# Mutating a nanobody against an Acidobacteriota SH3 protein

The surface covered by the starting nanobody combined exposed tryptophans with loops rich in acidic side chains. It belonged to the ligand-binding protein SH3 from an Acidobacteriota bacterium, possibly represented here by a single domain. All structures were predicted, and the effect of each mutation was inferred from those models rather than measured.

Target sequence: MQTPHRKVRIKLEHRIEYPDPIRVEAGERVNVGREDADSPGWKWCKAADGREGWVPVELLSGEGAEATVLQDYSARELEVRPGEEVIVEEARHDWLLVRNGEGKRGWIPAWNTEPL

Starting nanobody: QVQLVETGGGLVQAGGSLRLSCAASGRTISDYTMAWFRQAPGTEREFVALIHWNGGTSYADSVKGRFVISRDNDKNMAYLQMNSLKSEDTAIYYCGATSGPFGYSLRYPEYIKYWGQGTQVTVSS

Computed backbone of the complex, before any changes:
Amino acid sequence: MQTPHRKVRIKLEHRIEYPDPIRVEAGERVNVGREDADSPGWKWCKAADGREGWVPVELLSGEGAEATVLQDYSARELEVRPGEEVIVEEARHDWLLVRNGEGKRGWIPAWNTEPL
Amino acid sequence: QVQLVETGGGLVQAGGSLRLSCAASGRTISDYTMAWFRQAPGTEREFVALIHWNGGTSYADSVKGRFVISRDNDKNMAYLQMNSLKSEDTAIYYCGATSGPFGYSLRYPEYIKYWGQGTQVTVSS
């Protein structure tokens, strides 16, 4: 049986340095750039509105310099503090999409978490 | 694998300047965030400055306006220009390199994937 939500505890504070990263809806076209140097599975993309950010490669349809986004996606990161508990909603390429007690959602690295 | 070697440390009087260099080998730094951390005796390694692969910079409050981080991807080098040095800046300075898919804060040593061996900076009054 799969439990839909697991909780993890945050180890270190994180502040967002890029507050307006890429946000796209399914069916949008994006320009596709480089893959991250040590984190395969992430490509730097630019949306039509000029927003940029990392997108998981499995969400991109097609190859080359342009792709169609396969599902709604935001590269928004979540600001977190040590000891905070968050609910894990997705895991992609060593990053977790999490939701905090205020209902805010965003990405954090899996290594900044520990099981409850 | 990225190897990092710091140079340029030494003894300097308060109010003086020093430029640290970080030579990278193994891989080009063009795809990496480069960072400087420092550690005084009896303390934990603390963040000083970073320069993102796309050019953005960030500084610890204690060094803003006095230190400037830069990079030269063609030479595979990162630099830390330290001006208006204070005795509180005395520490071993470490160059670090990392990558990652997000702009997650790199102010903690746990974010750094590759470290140099460090270079001593001593600021005398």
């Amino acid at each position: 049986m799969q439990t839909p939500h697991r909780k993890v505890r945050i180890k270190l504070e994180h502040r967002i340095e890029y507050p307006d990263p890429i946000r796209v809806e399914a069916g949008e076209r994006v320009n596709v750039g480089r893959e991250d140097a040590d984190s395969p599975g992430w490509k730097w993309c630019k949306a039509a509105d000029g927003r940029e950010g990392w997108v998981p490669v499995e969400l991109l349809s097609g190859e080359g310099a342009e792709a169609t986004v396969l599902q709604d996606y935001s590269a928004r990161e979540l600001e977190v503090r040590p000891g905070e508990e968050v609910i894990v909603e997705e895991a992609r390429h060593d990053w977790l999409l999490v939701r905090n007690g205020e209902g805010k959602r965003g990405w954090i690295p899996a290594w900044n978490t520990e099981p409850l | 694998q990225v190897q990092l070697v710091e140079t340029g440390g030494g003894l300097v009087q308060a109010g003086g300047s020093l430029r640290l260099s970080c030579a990278a080998s193994g891989r080009t730094i063009s795809d990496y965030t480069m960072a400087w951390f420092r550690q005084a005796p009896g303390t934990e390694r603390e963040f000083v400055a970073l320069i993102h692969w796309n050019g953005g910079t960030s500084y610890a409050d204690s060094v803003k306006g006095r230190f400037v981080i830069s990079r030269d991807n063609d030479k595979n080098m990162a630099y830390l220009q330290m001006n208006s040095l204070k005795s509180e800046d005395t520490a071993i300075y470490y160059c670090g390199a990392t990558s990652g898919p997000f702009g997650y804060s790199l102010r903690y040593p746990e974010y750094i994937k590759y470290w140099g061996q460090g270079t001593q900076v001593t600021v005398s009054s």

Numbering is sequential along each chain, not an antibody scheme. Initially, the binder's CDR1 met target Arg34, Ala37 and Asp38, while its CDR2 Trp53 lay against target Arg34, Trp44 and Trp54. CDR3 reached from target Asp36 and Asp38 across the tryptophans to the Leu12–His14 loop. Each step mutated the best design so far and was compared with it.

## Step 1: Gly100Ala, Pro109Asp and Tyr111Gln

With Gly100Ala, Pro109Asp and Tyr111Gln in CDR3, the binder was predicted to bind about as before. Ala100 kept glycine's backbone hydrogen bond to target Asp36, and binder position 109 made no steady contact either way. Gln111 still packed on target Trp111 but lost tyrosine's contact with target Pro109. The starting design was retained.

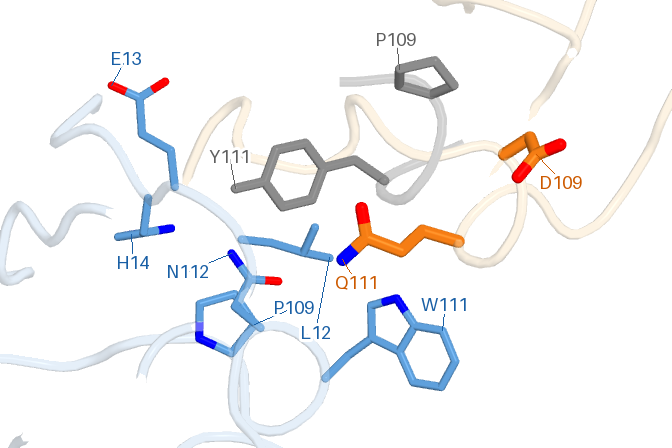
Tyr111Gln and Pro109Asp, old side chains gray and new ones orange, with target residues including Pro109 and Trp111 in blue. Only one of the repeated predictions is pictured each time, with dashes for its possible hydrogen bonds; some don't hold up in repeat predictions, and the text doesn't count them.

## Step 2: Tyr32Lys, Ser58Tyr and Tyr108Trp

Relative to the starting design, Tyr32Lys, Ser58Tyr and Tyr108Trp were predicted to bind worse. In CDR1, Lys32 exchanged packing on target Ala37 and Asp38, and a hydrogen bond to the latter, for a salt bridge with target Asp36. Tyr58 gained packing on target Glu17, and Trp108 added a hydrogen bond to the target's Glu13 backbone. These gains apparently did not cover the losses, which included binder Trp53's packing on target Arg34 and Trp54. The set was dropped.

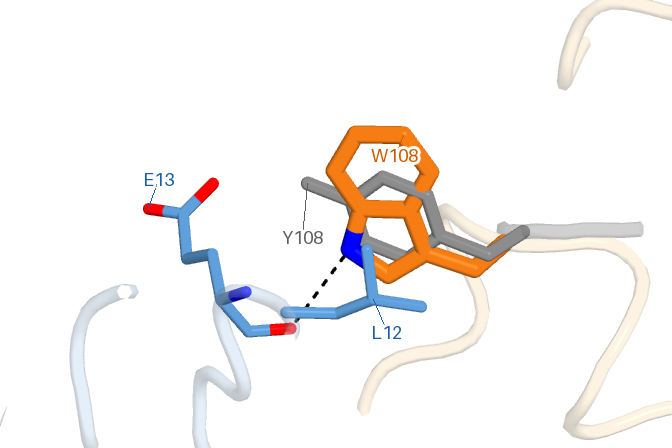
Tyr108Trp with target Leu12 and Glu13.

## Step 3: Ser99Asn, Pro101Leu and Tyr104Met

The Ser99Asn, Pro101Leu and Tyr104Met variant was judged a far poorer binder in prediction and was discarded. It could not be placed reliably on the target. Ser99 had hydrogen-bonded to target Asp36 and Asp38, Pro101 had rested on target Trp42, Trp54 and Trp95, and Tyr104 had only grazed target Glu77. Larger residues at 99 and 101 may have crowded CDR3, but no mutation was isolated.

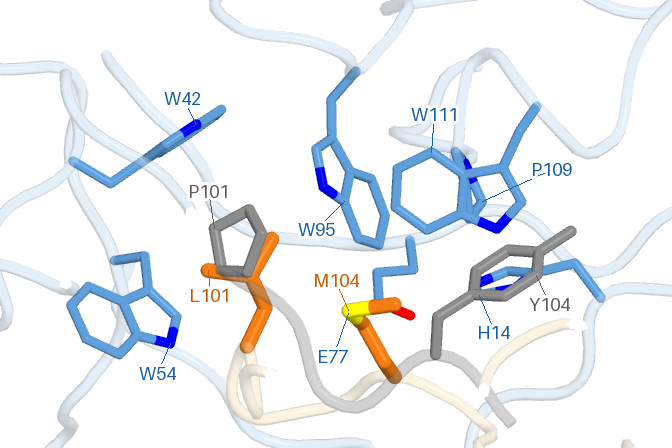
Tyr104Met and Pro101Leu with target residues including Trp42, Trp54, Glu77 and Trp95.

## Step 4: His52Arg, Ser58Asn and Tyr111Phe

Introducing His52Arg, Ser58Asn and Tyr111Phe gave tighter predicted binding, and all three were carried forward. In CDR2, His52 had made no steady contact, whereas Arg52 brushed target Glu17 and Tyr18. Asn58, like serine, only skimmed target Glu17. Phe111 stayed on target Trp111 but no longer packed on target Pro109. A positive charge near the glutamate plausibly helped, although these slight contacts did not establish a cause.

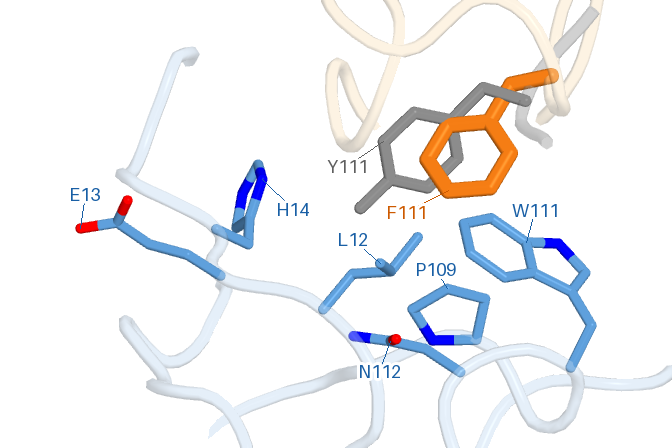
Tyr111Phe with target residues including His14, Pro109 and Trp111.

## Step 5: Arg27Lys and Met34Ile

Predicted affinity after Arg27Lys and Met34Ile in CDR1 improved, and both were kept. Arg27 had formed a salt bridge with target Asp38, which Lys27 only just reached. Binder position 34 had no steady target contact before or after. The contacts did not explain the gain.

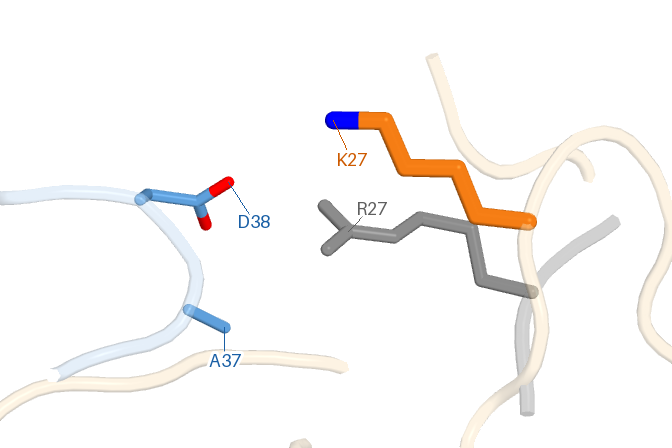
Arg27Lys with target Ala37 and Asp38.

## Step 6: Tyr32Ser, Phe102Tyr and Tyr104Met

With Tyr32Ser, Phe102Tyr and Tyr104Met, the binder was expected to bind far more loosely. No dependable pose emerged, and the set was rejected. In the best design so far, Tyr32 engaged target Ala37 and Asp38, and Phe102 packed on target Asp94, Trp95 and Pro109. Tyr104 now lay along target Glu13, His14 and Arg15, hydrogen-bonding to the glutamate. Any of these changes could have been responsible.

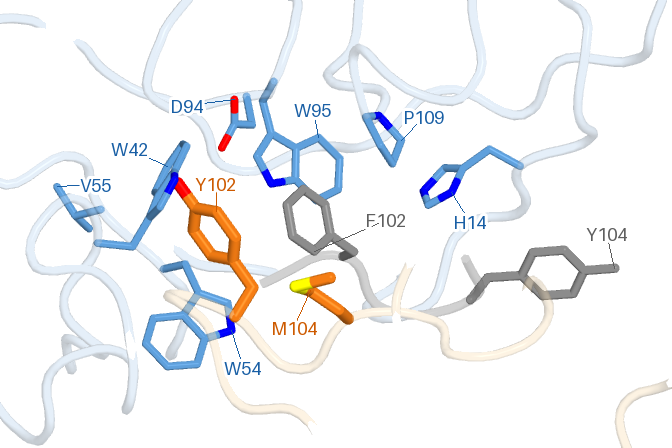
Phe102Tyr and Tyr104Met laid onto the earlier design's pose, with target residues including His14, Trp95 and Pro109.

## Step 7: Tyr108Leu and Tyr114Lys

Against the best design so far, Tyr108Leu with Tyr114Lys was predicted to bind far worse and was not kept. Leu108 preserved packing on target Leu12 but, lacking a hydroxyl, lost the hydrogen bond to the target's Glu13 backbone. Tyr114 had grazed target Asp38, while Lys114 made no steady contact despite its complementary charge. Neighboring binder Lys113 also lost its packing and salt bridge with that aspartate.

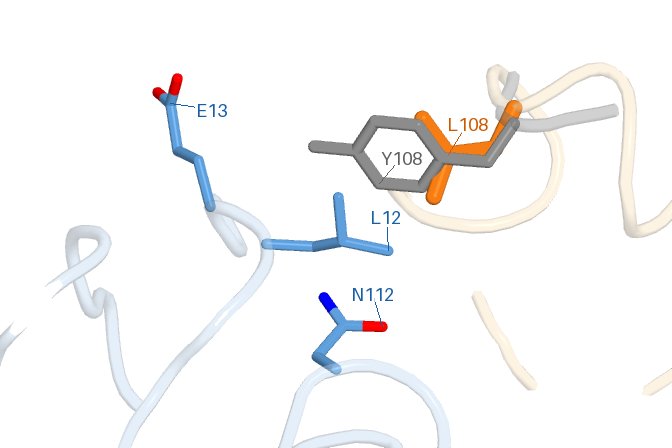
Tyr108Leu with target Leu12, Glu13 and Asn112.

## Step 8: Pro101Asp

The Pro101Asp variant emerged as an improved binder in prediction and became the best design so far. Proline had packed on target Trp42, Trp54 and Trp95. Aspartate instead packed on target Tyr18 and Trp54 and hydrogen-bonded to both. The phenol hydroxyl and indole NH are good donors for a carboxylate, which probably explains why an acid suited this aromatic site. Elsewhere, binder Arg107 gained a salt bridge with target Glu17, while binder Lys113 lost its bridge with target Asp38.

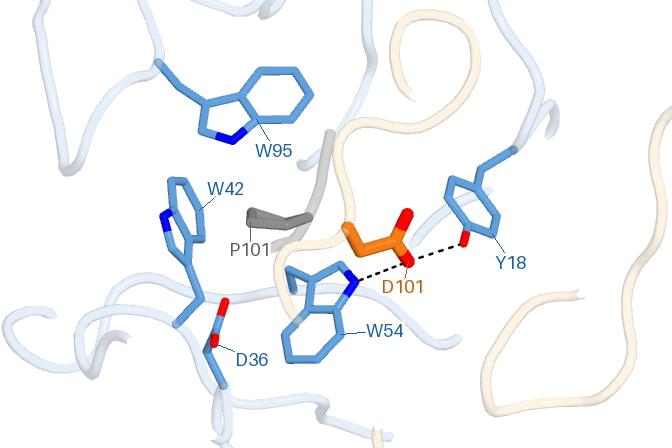
Pro101Asp with target Tyr18, Asp36, Trp42, Trp54 and Trp95.

## Step 9: Gly100Tyr, Ser105Ala and Arg107His

Introducing Gly100Tyr, Ser105Ala and Arg107His gave far looser predicted binding, with no trustworthy placement, so none was adopted. Gly100 had bonded to target Asp36 through its backbone, Ser105 had hydrogen-bonded to target His14 and Asn112, and Arg107 had paired with target Glu17. Alanine lacks serine's hydroxyl and histidine is mostly uncharged, so lost polar contacts were a plausible cause, as was the added bulk at 100.

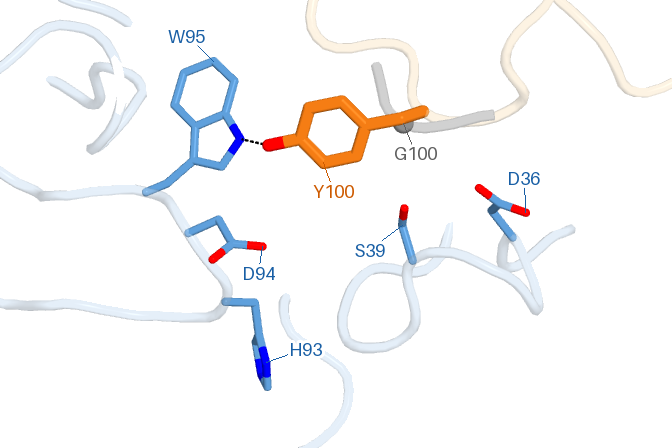
Gly100Tyr with target residues including Asp36, Ser39 and Trp95.

## Step 10: Arg52His and Phe111Tyr

Computed affinity after Arg52His and Phe111Tyr fell sharply, and both reversions were rejected. Arg52's salt bridge with target Glu17 gave way to His52 packing and hydrogen-bonding on target Tyr18, while binder Asp101 lost its hydrogen bonds to target Tyr18 and Trp54. Phe111 had packed on target Pro109 and Trp111. Tyr111 left the proline for target Leu12 and bonded to target His14, Asn112 and the Glu13 backbone. The new bonds apparently did not replace those lost.

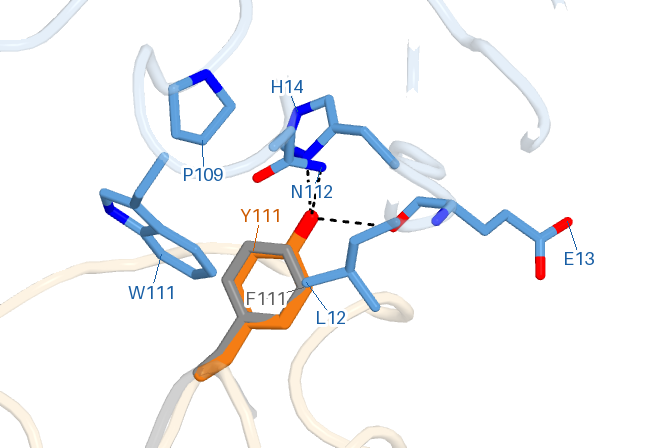
Phe111Tyr with target residues including His14, Trp111 and Asn112, the old binder laid onto the new pose.

## Step 11: Thr98Met

With Thr98Met, the binder was predicted to bind much as before, and threonine was retained. Thr98, in CDR3, had no steady target contact, and the longer methionine only grazed target Ser39. Binder Asp31 lost a backbone hydrogen bond to target Arg34, at little apparent cost.

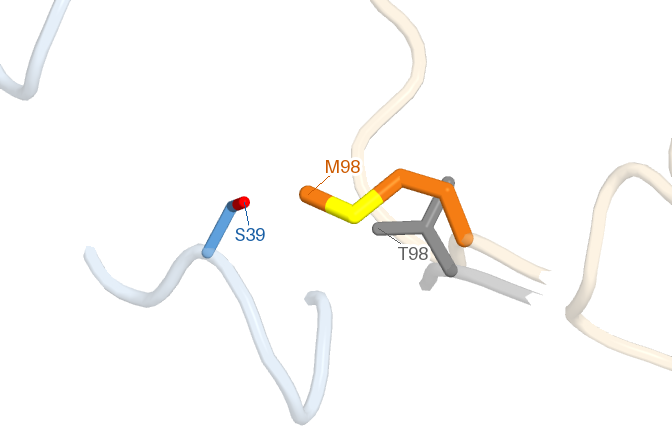
Thr98Met with target Ser39.

## Step 12: Trp53Tyr and Phe111Tyr

Relative to the best design so far, Trp53Tyr with Phe111Tyr was predicted to bind far worse and was discarded. Trp53 had packed on target Arg34, Trp44 and Trp54, but the smaller tyrosine scarcely reached the arginine. Binder Asp31 lost its salt bridge with target Arg34, and binder Gly100 its bond to target Asp36. Tyr111 kept phenylalanine's packing and again bonded to target Glu13, His14 and Asn112. Loss of the indole was a likely cause, though Tyr111 could have contributed.

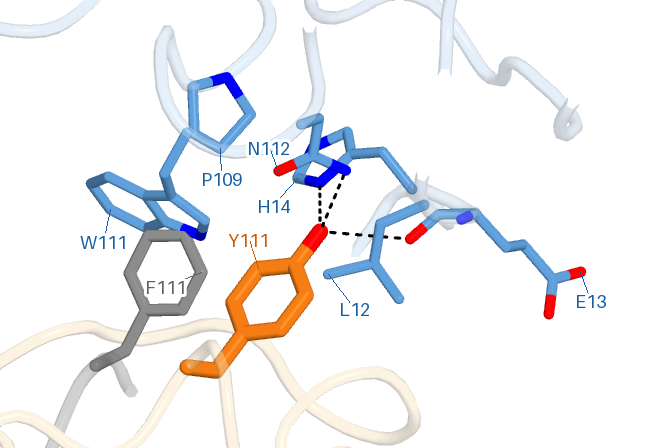
Phe111Tyr with target residues including Glu13, His14, Pro109 and Trp111.

## Step 13: Asp101Glu, Tyr104Phe and Tyr114Lys

The Asp101Glu, Tyr104Phe and Tyr114Lys variant was a severely impaired binder in prediction, lacked a credible pose, and was dropped. Glutamate lengthened the acid that had bonded to target Tyr18 and Trp54. Phenylalanine removed the hydroxyl from a ring that had hydrogen-bonded to target Glu13, and lysine replaced a tyrosine at the edge of target Asp38. The first two changes, though conservative, may have disturbed precise polar geometry.

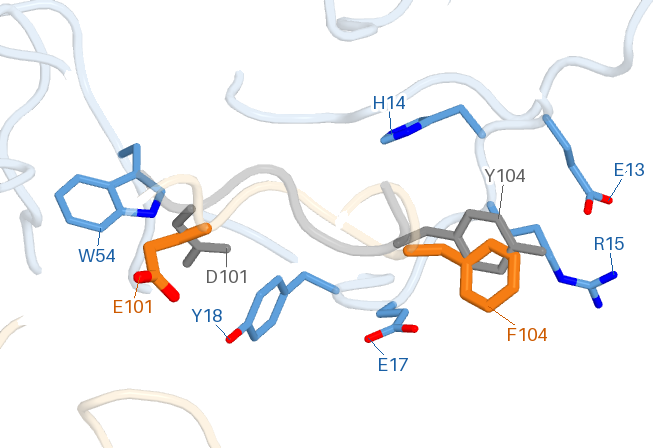
Asp101Glu and Tyr104Phe with target residues including Glu13, Tyr18 and Trp54.

## Step 14: Gly100Tyr and Phe111Leu

Introducing Gly100Tyr and Phe111Leu gave looser predicted binding, and neither was kept. Tyr100 preserved the backbone bond to target Asp36, packed on target Asp36, Ser39, Trp42 and Trp95, and bonded to target Trp42 and the His93 backbone. Leu111 held target Trp111 but lost target Pro109, and binder Arg107 lost its salt bridge with target Glu17. The site could thus accommodate a tyrosine, but the extra contacts brought this pair no net benefit.

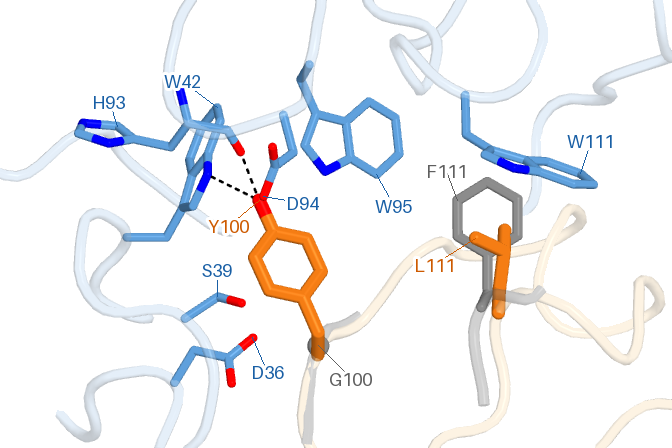
Gly100Tyr and Phe111Leu with target residues including Asp36, Trp42, Trp95 and Trp111.

## Step 15: Tyr32Phe, Arg52Lys and Asn58Thr

Modelled affinity after Tyr32Phe, Arg52Lys and Asn58Thr was greatly reduced, and the set was rejected. Phe32 only grazed target Asp38, giving up tyrosine's packing and hydrogen bond, and binder Lys27 lost a salt bridge it had by then formed there. Lys52 kept the bridge with target Glu17 and added a bond to target Tyr18, whereas Thr58 lost asparagine's hydrogen bond to that glutamate. The losses pointed more toward positions 32 and 58 than toward 52.

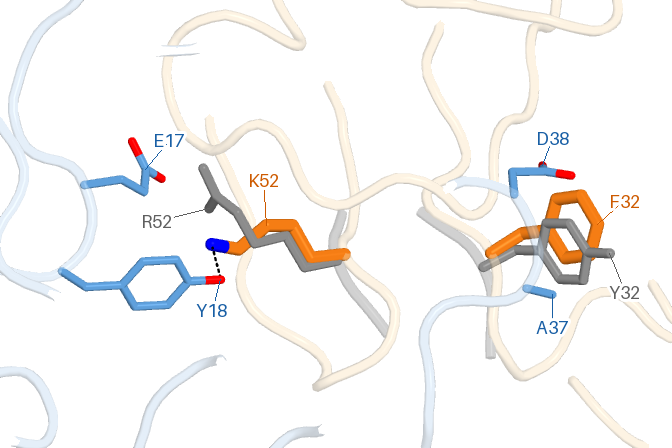
Arg52Lys and Tyr32Phe with target Glu17, Tyr18, Ala37 and Asp38.

## Step 16: Tyr32Ser

With Tyr32Ser alone, the binder was predicted to bind far more loosely, so tyrosine stayed. Serine made no steady contact where tyrosine had engaged target Ala37 and Asp38. The pose shifted, and despite new contacts elsewhere, binder Ser99 lost hydrogen bonds to target Asp36 and the Asp38 backbone, and binder Lys27 lost its salt bridge. Tyr32 probably helped seat the binder on this acidic loop, consistent with the declines in variants carrying lysine or phenylalanine there.

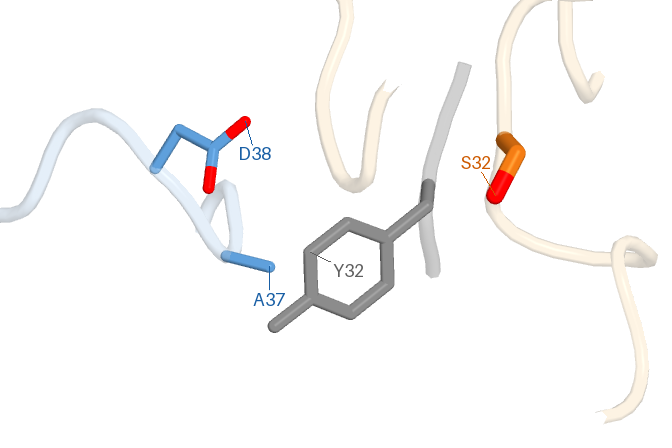
Tyr32Ser with target Ala37 and Asp38.

## Step 17: Trp53Ile and Tyr104Arg

Against the best design so far, Trp53Ile with Tyr104Arg was expected to bind far worse and was abandoned. Its position on the target was unresolved. Isoleucine removed the broad ring that had covered target Arg34, Trp44 and Trp54. Arginine, although complementary in charge to target Glu13 and Glu17, replaced a ring that had packed on both and on target His14 and Arg15. Either loss might have sufficed.

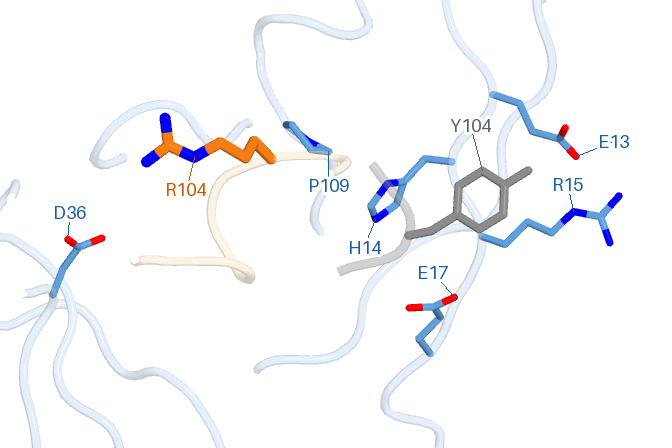
Tyr104Arg laid onto the earlier design's pose, with target residues including Glu13, His14, Arg15 and Glu17.

## Step 18: Thr33Ser, Ile112Tyr and Tyr114His

The Thr33Ser, Ile112Tyr and Tyr114His variant was predicted to be an improved binder and was adopted. Binder positions 33 and 112 made no steady contact before or after. His114 hydrogen-bonded to target Asp38, which tyrosine had only skimmed, and binder Thr98 and the Ser99 backbone gained bonds to it too. Meanwhile, binder Lys27 and Tyr32 lost their polar contacts with it. CDR3 appeared to take over this aspartate from CDR1, though no single mutation could be credited.

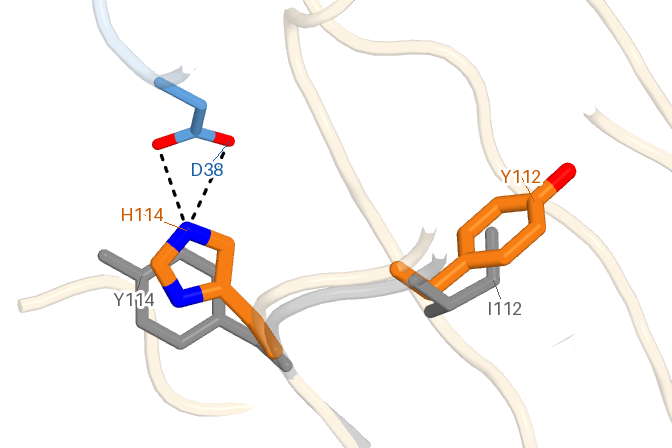
Tyr114His and Ile112Tyr with target Asp38.

## The resulting design

The best design overall carried Arg27Lys, Thr33Ser, Met34Ile, His52Arg, Ser58Asn, Pro101Asp, Tyr111Phe, Ile112Tyr and Tyr114His. It was predicted to bind far better than the start, with a confidently modelled interface.

Final sequence: QVQLVETGGGLVQAGGSLRLSCAASGKTISDYSIAWFRQAPGTEREFVALIRWNGGTNYADSVKGRFVISRDNDKNMAYLQMNSLKSEDTAIYYCGATSGDFGYSLRYPEFYKHWGQGTQVTVSS

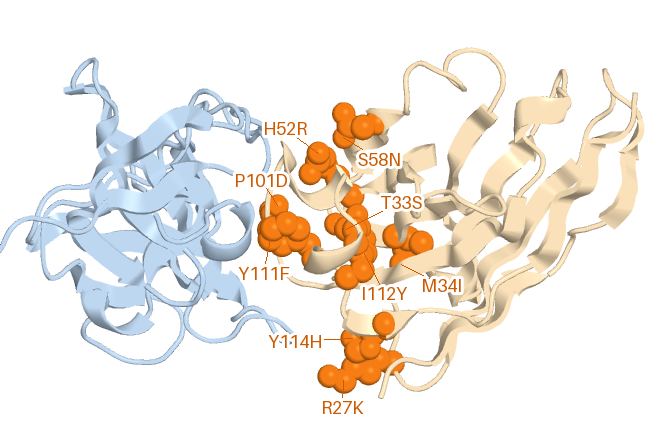
The final complex, target pale blue and binder pale orange, with side chains that differ from the start as orange spheres.

## What the predictions favored on this target

The predictions favored hydrogen-bond donors and positive charge around the target's acids. Binder Thr98, Ser99, the Gly100 backbone and His114 served target Asp36 and Asp38, while binder Arg52 and Arg107 paired with target Glu17. Acids suited other sites: binder Asp31 met target Arg34, and binder Asp101, the only gain traced to a single mutation, bonded to target Tyr18 and Trp54.

Aromatic rings supplied most of the remaining packing. Binder Trp53 lay on target Trp44, Phe102 on target Trp95 and Pro109, and Phe111 on target Pro109 and Trp111. Along the target's Leu12–Arg15 loop, the favored binder residues bore hydroxyls: Tyr104, Ser105 and Tyr108.

The clearest change to avoid was shrinking binder Tyr32 to serine, although that tyrosine was no longer a steady contact in the final model. Replacing binder Trp53, Tyr104 or Tyr108, or reintroducing Tyr111, was also disfavored, but only in combination with other mutations. Extra contacts did not ensure better predicted binding when established ones were lost.